# Shaping an antibody against an IPT/TIG domain

The binder covers a patch of strands and loops on an IPT/TIG domain-containing protein from Acidobacteriota, a surface mixing hydrophobic, polar and charged side chains. Every structure and effect on binding described here is computed rather than measured.

Target: MRIITVLLAVLMGSGCGAGNGKRPLGAMFSSAVVVPAITALSPTSVPVNSVPFMMTVNGTNFGTDAIVFWNGIPQKTTVITPQQLVVAITDADLTDSGLVHIFVRTGGQNSNTADFVVTAQ

Starting antibody Fv: VH: EVQLQQSGPELVKPGASVKISCKTSGYTSTKYIIYWVKQSLGKSLEWIGGNLLGMNYTTYKQFFKGKATLTVDKSSSTAYMELRSLTSEDSAVYYCARRLRIHSPVLDFWGQGTSVTVSS VL: DIVMTQSQKFMSTSVGDRVSVTCKSSQNETTIMAWYQQKPGQSPKALIYSTSVRASGVPDHFTGSGSGTDFTLTISNVQSADLAEYFCQQFYKDLYTFGGGTKLEIK

Predicted complex (target, then binder):
């Protein structure tokens, strides 16, 4: 796992991706943005009107405050590791077939969108 | 029958606060999200944010953080929006609207609107 | 920030005409689009969601189309009752963004 941390400061310094500068700091610091990413869902689909289930979301940079969104609706999310979330999907989430956009928010940052499909029987 | 019943018109002075209510009935409120939308005279609709009752979760459009406070009283099935530090720019009709969780994110039922007039 | 542009603020037409209300998104990722009708003195009413699906009870002379950044609400065989303002609305991730509106006047 790679962690990219971005420090926004009133400063002039050098670092990865930051411009070169003169700063009165015992701190030359580099900053990196911590952006979550989704690499896989398990499962990736279920039939319409399936029973409630726990979906696994694999990825990177999931903070302890990570929340999974199901077509923009936050879901009850358990953080297992910074690379794995478990998400409660309810019967109300499964009454219509169609494409569901999944993303993760942590630290105010949104992940890429992953597709989940609720299939027509 | 589904109803979103909003509180009546408000005439208020600059610098004051106002609290608008949206009482929901005719359906189970824990299955829906209540959103708030601003419409200034002659202007478009602006999404403010909303409450997801089942998750005790509140979301705001960034611009409205600090201006609006969104709350829910589950026992009375009533959503509230408080607007603070009012200026003439806050004069508008404010709607509550529901999103059906099991459908596309369309706002399928709207309250009648609450007119807020901020006058000096 | 996402901006939804309805380039025509006003459109004038006659009963029986065909009218296209356009909406352009400032971002090109796949999004969910809706259209709302607001008659004078009334709350908005959902017309179209998921780009092309009519909401319950909406007459079939309203059709939605589009992809990418360009979306259209088509009103065929315009009726006098179609006098209203029409708003597009994009849903992206968890954000709702409305267009500026297009007022349709019936001669």
């Amino acid at each position: 796992m790679r962690i990219i941390t971005v420090l926004l400061a009133v400063l002039m310094g050098s670092g990865c991706g930051a411009g070169n500068g003169k700063r009165p700091l015992g701190a030359m610091f580099s900053s990196a943005v911590v952006v979550p990413a989704i690499t896989a869902l398990s499962p990736t689909s279920v039939p319409v009107n399936s029973v409630p289930f726990m979906m696994t979301v694999n990825g990177t940079n999931f903070g302890t405050d990570a929340i999974v969104f199901w077509n923009g609706i936050p879901q009850k999310t358990t953080v297992i590791t910074p690379q794995q979330l478990v998400v409660a999907i309810t019967d109300a989430d499964l009454t219509d077939s169609g494409l569901v956009h999944i993303f993760v928010r942590t630290g105010g940052q949104n992940s890429n969108t992953a597709d989940f499909v609720v299939t027509a029987q | 029958e589904v109803q979103l019943q909003q509180s009546g018109p408000e005439l208020v002075k600059p610098g004051a606060s106002v609290k608008i209510s949206c009482k929901t009935s005719g359906y189970t409120s824990t299955k829906y999200i209540i959103y708030w939308v601003k419409q200034s005279l002659g202007k478009s609709l602006e999404w403010i944010g909303g409450n997801l009752l089942g998750m005790n979760y509140t979301t705001y459009k960034q611009f409205f953080k600090g201006k609006a406070t969104l709350t829910v009283d589950k026992s009375s099935s009533t959503a509230y929006m408080e607007l603070r530090s009012l200026t003439s720019e806050d004069s508008a009709v404010y709607y509550c609207a529901r999103r059906l969780r099991i459908h596309s994110p369309v706002l399928d039922f709207w309250g009648q609107g609450t007119s807020v007039t901020v006058s000096s | 920030d996402i901006v939804m542009t309805q380039s025509q603020k006003f459109m004038s037409t006659s009963v029986g005409d065909r009218v296209s209300v356009t909406c352009k998104s400032s971002q090109n990722e796949t999004t969910i689009m809706a259209w709302y009708q607001q008659k004078p003195g009334q709350s908005p009413k959902a017309l179209i969601y998921s780009t092309s699906v009519r909401a319950s009870g909406v007459p079939d002379h309203f059709t939605g189309s589009g992809s990418g950044t360009d979306f259209t609400l088509t009103i065929s065989n315009v009726q006098s009752a179609d006098l209203a303002e029409y708003f597009c609305q994009q849903f992206y991730k968890d954000l709702y963004t409305f267009g500026g509106g297009t007022k349709l006047e019936i001669k």

Numbering is sequential along each chain. Binder residues are marked heavy or light, and all others belong to the target. The starting design is the first lead.

## 1. Heavy P105T

Does heavy P105T lower binding? No, predicted binding holds about steady. Neither proline nor threonine at this CDR-H3 position keeps contact with the target, and the lead is unchanged.

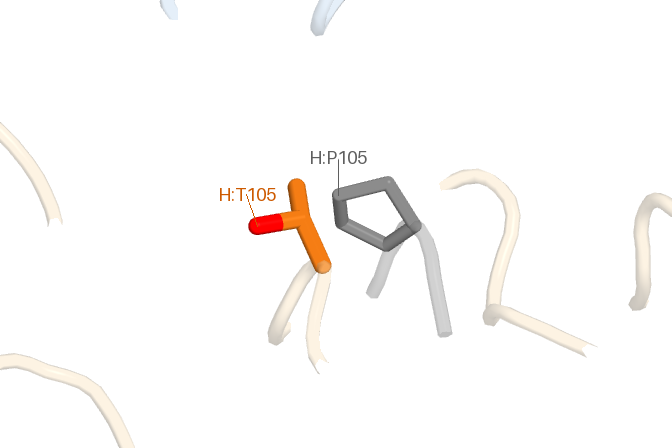
Heavy P105T has no target residue close enough to draw; close-ups show old side chains in gray, new ones in orange and target residues in blue. Here and below, any dashes link polar atoms that lie close in one sampled model; the text counts only contacts that most of the models share.

## 2. Heavy Y57R

How does heavy Y57R compare with the current lead? It is predicted to bind more weakly. The CDR-H2 tyrosine rests against P74. Arginine also touches P74 and adds a hydrogen bond to its backbone, but a flat aromatic ring probably suits the proline better. Tyrosine stays.

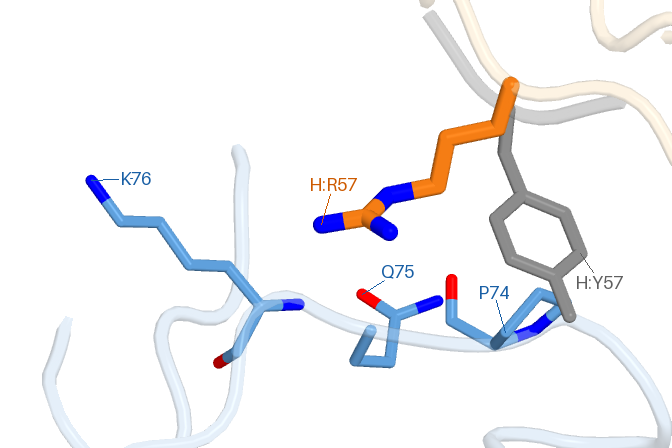
Heavy Y57R beside target P74, Q75 and K76, with the old binder laid onto the new pose.

## 3. Heavy R99Y

Does heavy R99Y hold the target more tightly? Seemingly not; its predicted grip loosens greatly. This CDR-H3 arginine hydrogen-bonds to the N71 backbone and lies against I73. With tyrosine, no reliable pose emerges. Arginine stays, its long, flexible reach possibly being what anchors the loop.

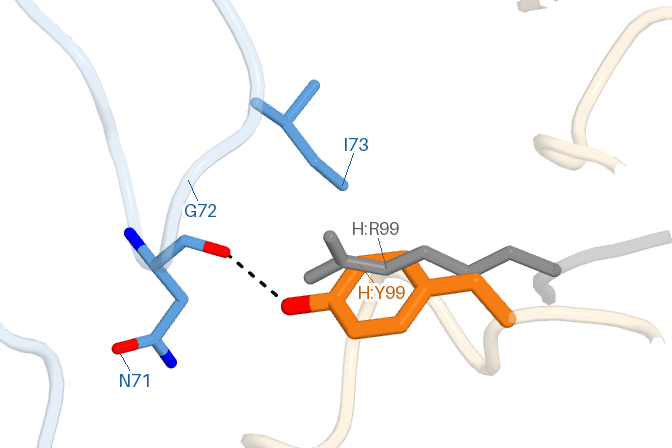
Heavy R99Y beside target N71, G72 and I73.

## 4. Heavy D108A

What would you anticipate from heavy D108A? A predicted improvement, making this the new lead. Neither residue at this CDR-H3 position keeps contact with the target, but the pose shifts. Heavy R101 leaves I73 and moves its salt bridge from D93 to D96, while heavy I102 settles against I73. The benefit appears indirect, perhaps through a change in loop shape.

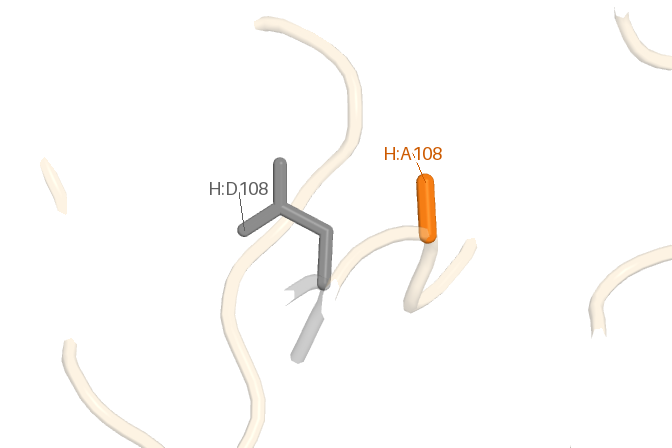
Heavy D108A, with no target residue close enough to draw.

## 5. Heavy Y57G

Is heavy Y57G expected to keep, gain or lose binding? It is likely to lose a great deal. In the current lead, the tyrosine covers both F69 and P74. Glycine gives up both, and a new hydrogen bond from heavy H103 to the A92 backbone apparently cannot compensate. Tyrosine remains.

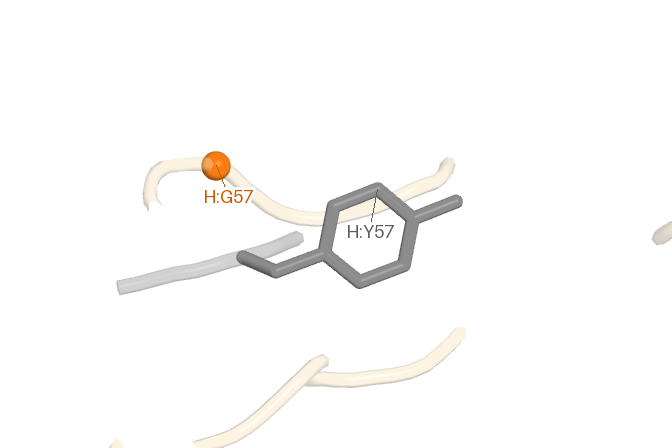
Heavy Y57G, with the old binder laid onto the new pose and no target residue close enough to draw.

## 6. Light K93N

Following light K93N, how does the binder compare? It is predicted to bind comparably. In CDR-L3, both residues touch F103 and use their backbone to hydrogen-bond with G72 and H101. Asparagine trades lysine's bond to the S111 backbone for packing and a hydrogen bond at T113, seemingly an even exchange. The lead keeps lysine.

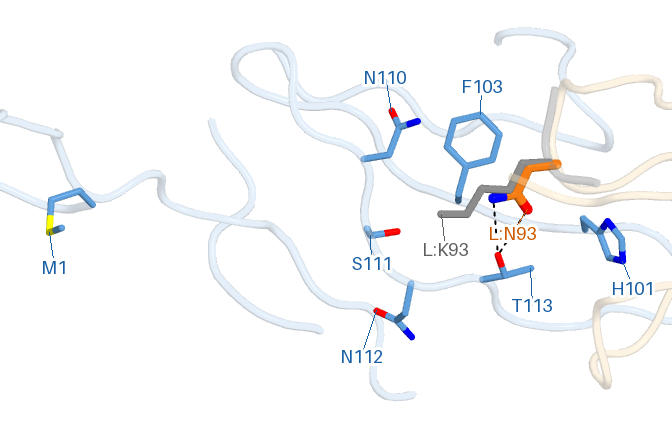
Light K93N near target H101, F103, N110, S111 and T113.

## 7. Light K93H

Does binding drop with light K93H? No, it climbs in the prediction, and this becomes the lead. Histidine gives up the bonds to G72, H101 and S111, but lies against F103 and N110 and hydrogen-bonds to N110. Its polar ring may suit this aromatic and amide pair better than lysine or asparagine does. Other contacts also rearrange, with light D94 reaching G72 and heavy H103 reaching V118.

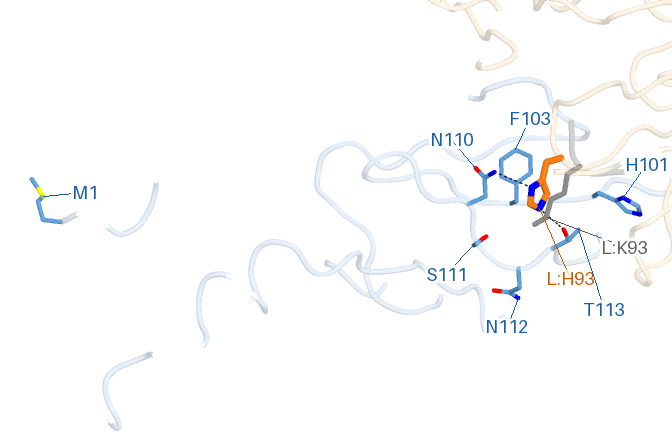
Light K93H near target H101, F103, N110, S111 and T113.

## 8. Heavy Y57R

How does heavy Y57R fare in the current lead? It is predicted to bind far more weakly. Tyrosine now hydrogen-bonds to R105 as well as covering F69 and P74. Arginine retains only P74, and its positive charge may be unwelcome near R105. Tyrosine is kept.

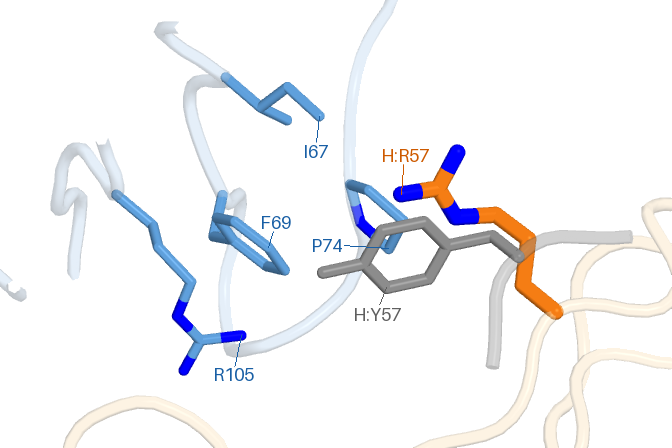
Heavy Y57R among target I67, F69, P74 and R105.

## 9. Heavy H103T

Does heavy H103T grip the target more tightly? Seemingly yes, by prediction, and it takes over as the lead. The CDR-H3 histidine touches W70, D96, V100 and V118, with hydrogen bonds to W70, D93 and D96. Threonine instead sits against S97 and G98, bonding to the S97 backbone.

Heavy I102 gains a backbone hydrogen bond to N71 and light H93 bonds to the S111 backbone, while heavy R101 loses its D96 salt bridge. The smaller residue may let the loops seat better despite touching less itself.

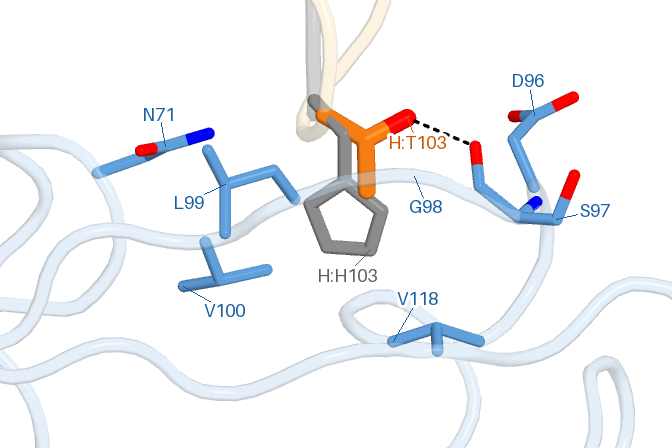
Heavy H103T near target D96, S97, G98, V100 and V118.

## 10. Heavy L52H

What would you expect if you tried heavy L52H? A predicted decline. The CDR-H2 leucine presses against P74, whereas histidine only grazes I73 and P74. Heavy K31 also loses its hydrogen bond to Q75 and salt bridge with D93. A nonpolar side chain probably fits better here, and leucine stays.

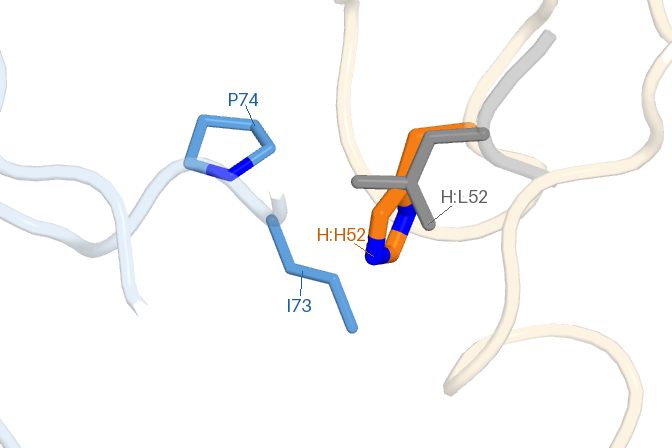
Heavy L52H beside target I73 and P74.

## 11. Heavy R101S

Should heavy R101S keep, gain or lose binding? It is expected to lose binding. Both residues at this CDR-H3 position touch D96. The backbone bond to N71 passes from heavy I102 to heavy T103, which also meets D96. Arginine is retained; even without a salt bridge, its charge may complement this acidic patch.

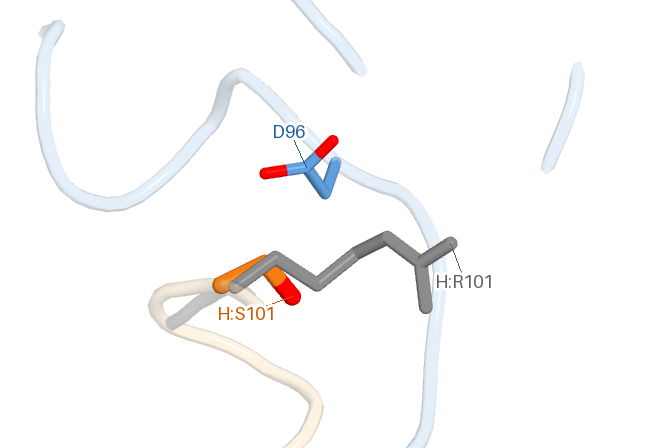
Heavy R101S beside target D96.

## 12. Light T30G

After light T30G, how does binding compare with the current lead? It is predicted to be similar. The CDR-L1 threonine has no lasting target contact. Glycine's backbone hydrogen-bonds to H101, but that brings no clear gain, so threonine stays.

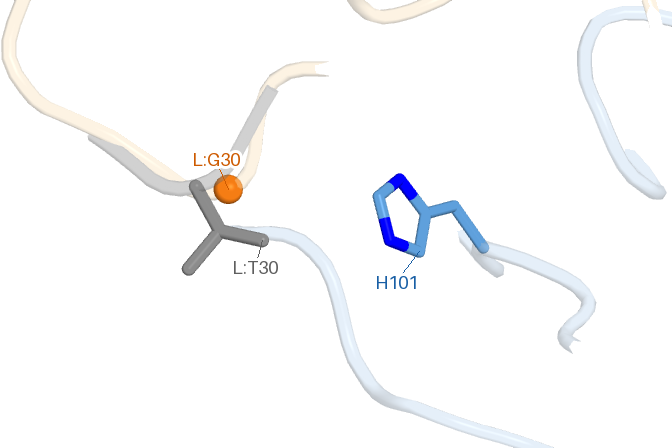
Light T30G beside target H101.

## 13. Heavy M55L

Does heavy M55L weaken binding? No, modelled binding stays about level. The CDR-H2 methionine touches P74 and leucine loses that contact, suggesting it contributes little. The lead keeps methionine.

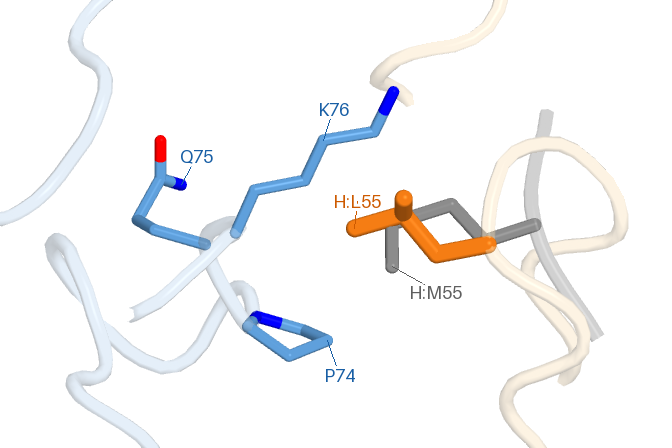
Heavy M55L near target P74, Q75 and K76, with the old binder laid onto the new pose.

## 14. Heavy and light chains with light Q27L

How does light Q27L bind relative to the current lead? Much the same, according to the prediction. Neither glutamine nor leucine at this CDR-L1 position engages the target consistently, and the substitution is not carried forward.

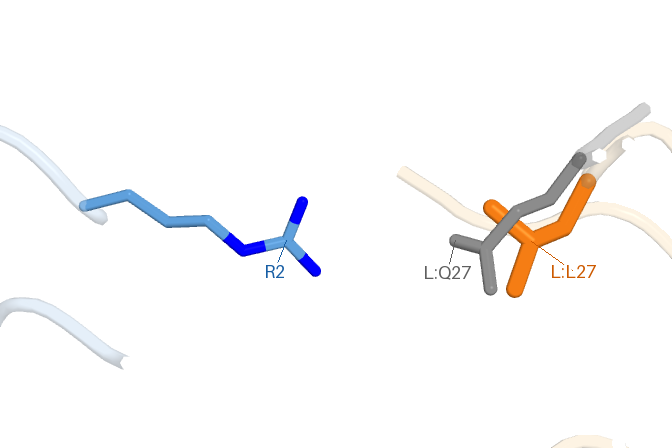
Light Q27L near target R2.

## 15. Light E29I

Does light E29I tighten the hold? Seemingly not; the predicted grip is far looser. Neither residue at this CDR-L1 position keeps a target contact. Light F91 leaves N71, while light Y92 meets T113 and light D94 meets F69. These changes do not readily explain so large a loss. Glutamate stays.

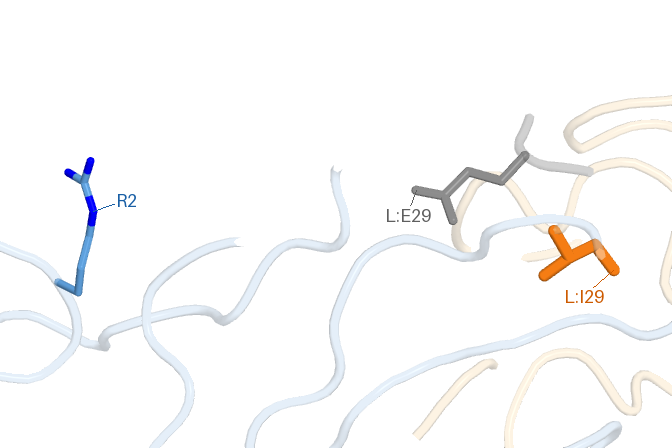
Light E29I near target R2.

## What this target wants

The best design carries heavy D108A/H103T and light K93H. It is predicted to bind far better than the start, with a confidently modelled interface.

Final sequence: VH: EVQLQQSGPELVKPGASVKISCKTSGYTSTKYIIYWVKQSLGKSLEWIGGNLLGMNYTTYKQFFKGKATLTVDKSSSTAYMELRSLTSEDSAVYYCARRLRITSPVLAFWGQGTSVTVSS VL: DIVMTQSQKFMSTSVGDRVSVTCKSSQNETTIMAWYQQKPGQSPKALIYSTSVRASGVPDHFTGSGSGTDFTLTISNVQSADLAEYFCQQFYHDLYTFGGGTKLEIK

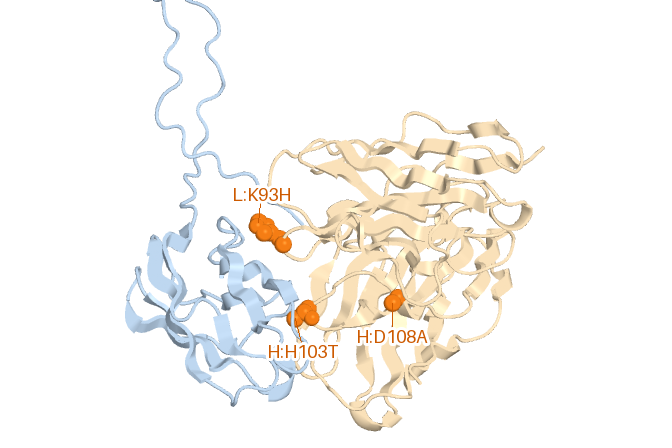
The final complex, with the target pale blue, the binder pale orange and side chains that differ from the start as orange spheres.

The predictions favor aromatic and nonpolar cover around P74: tyrosine at heavy 57, which also reaches F69 and R105, and leucine at heavy 52. In CDR-H3, they favor arginine at heavy 99 by N71 and I73, arginine at heavy 101 by D96, a small polar threonine at heavy 103 against S97 and G98, and alanine over aspartate at heavy 108. At light 93, they favor histidine against F103 and N110.

Untested positions complete the modelled interface. Heavy K31 and light D94 form salt bridges with D93 and R105, heavy I102 rests on I73, light I32 on H101, and light F91 on N71.

The predictions argue against arginine or glycine at heavy 57, tyrosine at heavy 99, histidine at heavy 52, serine at heavy 101 and isoleucine at light 29. They also caution that an added hydrogen bond need not help, and that a residue without steady target contact can still matter greatly.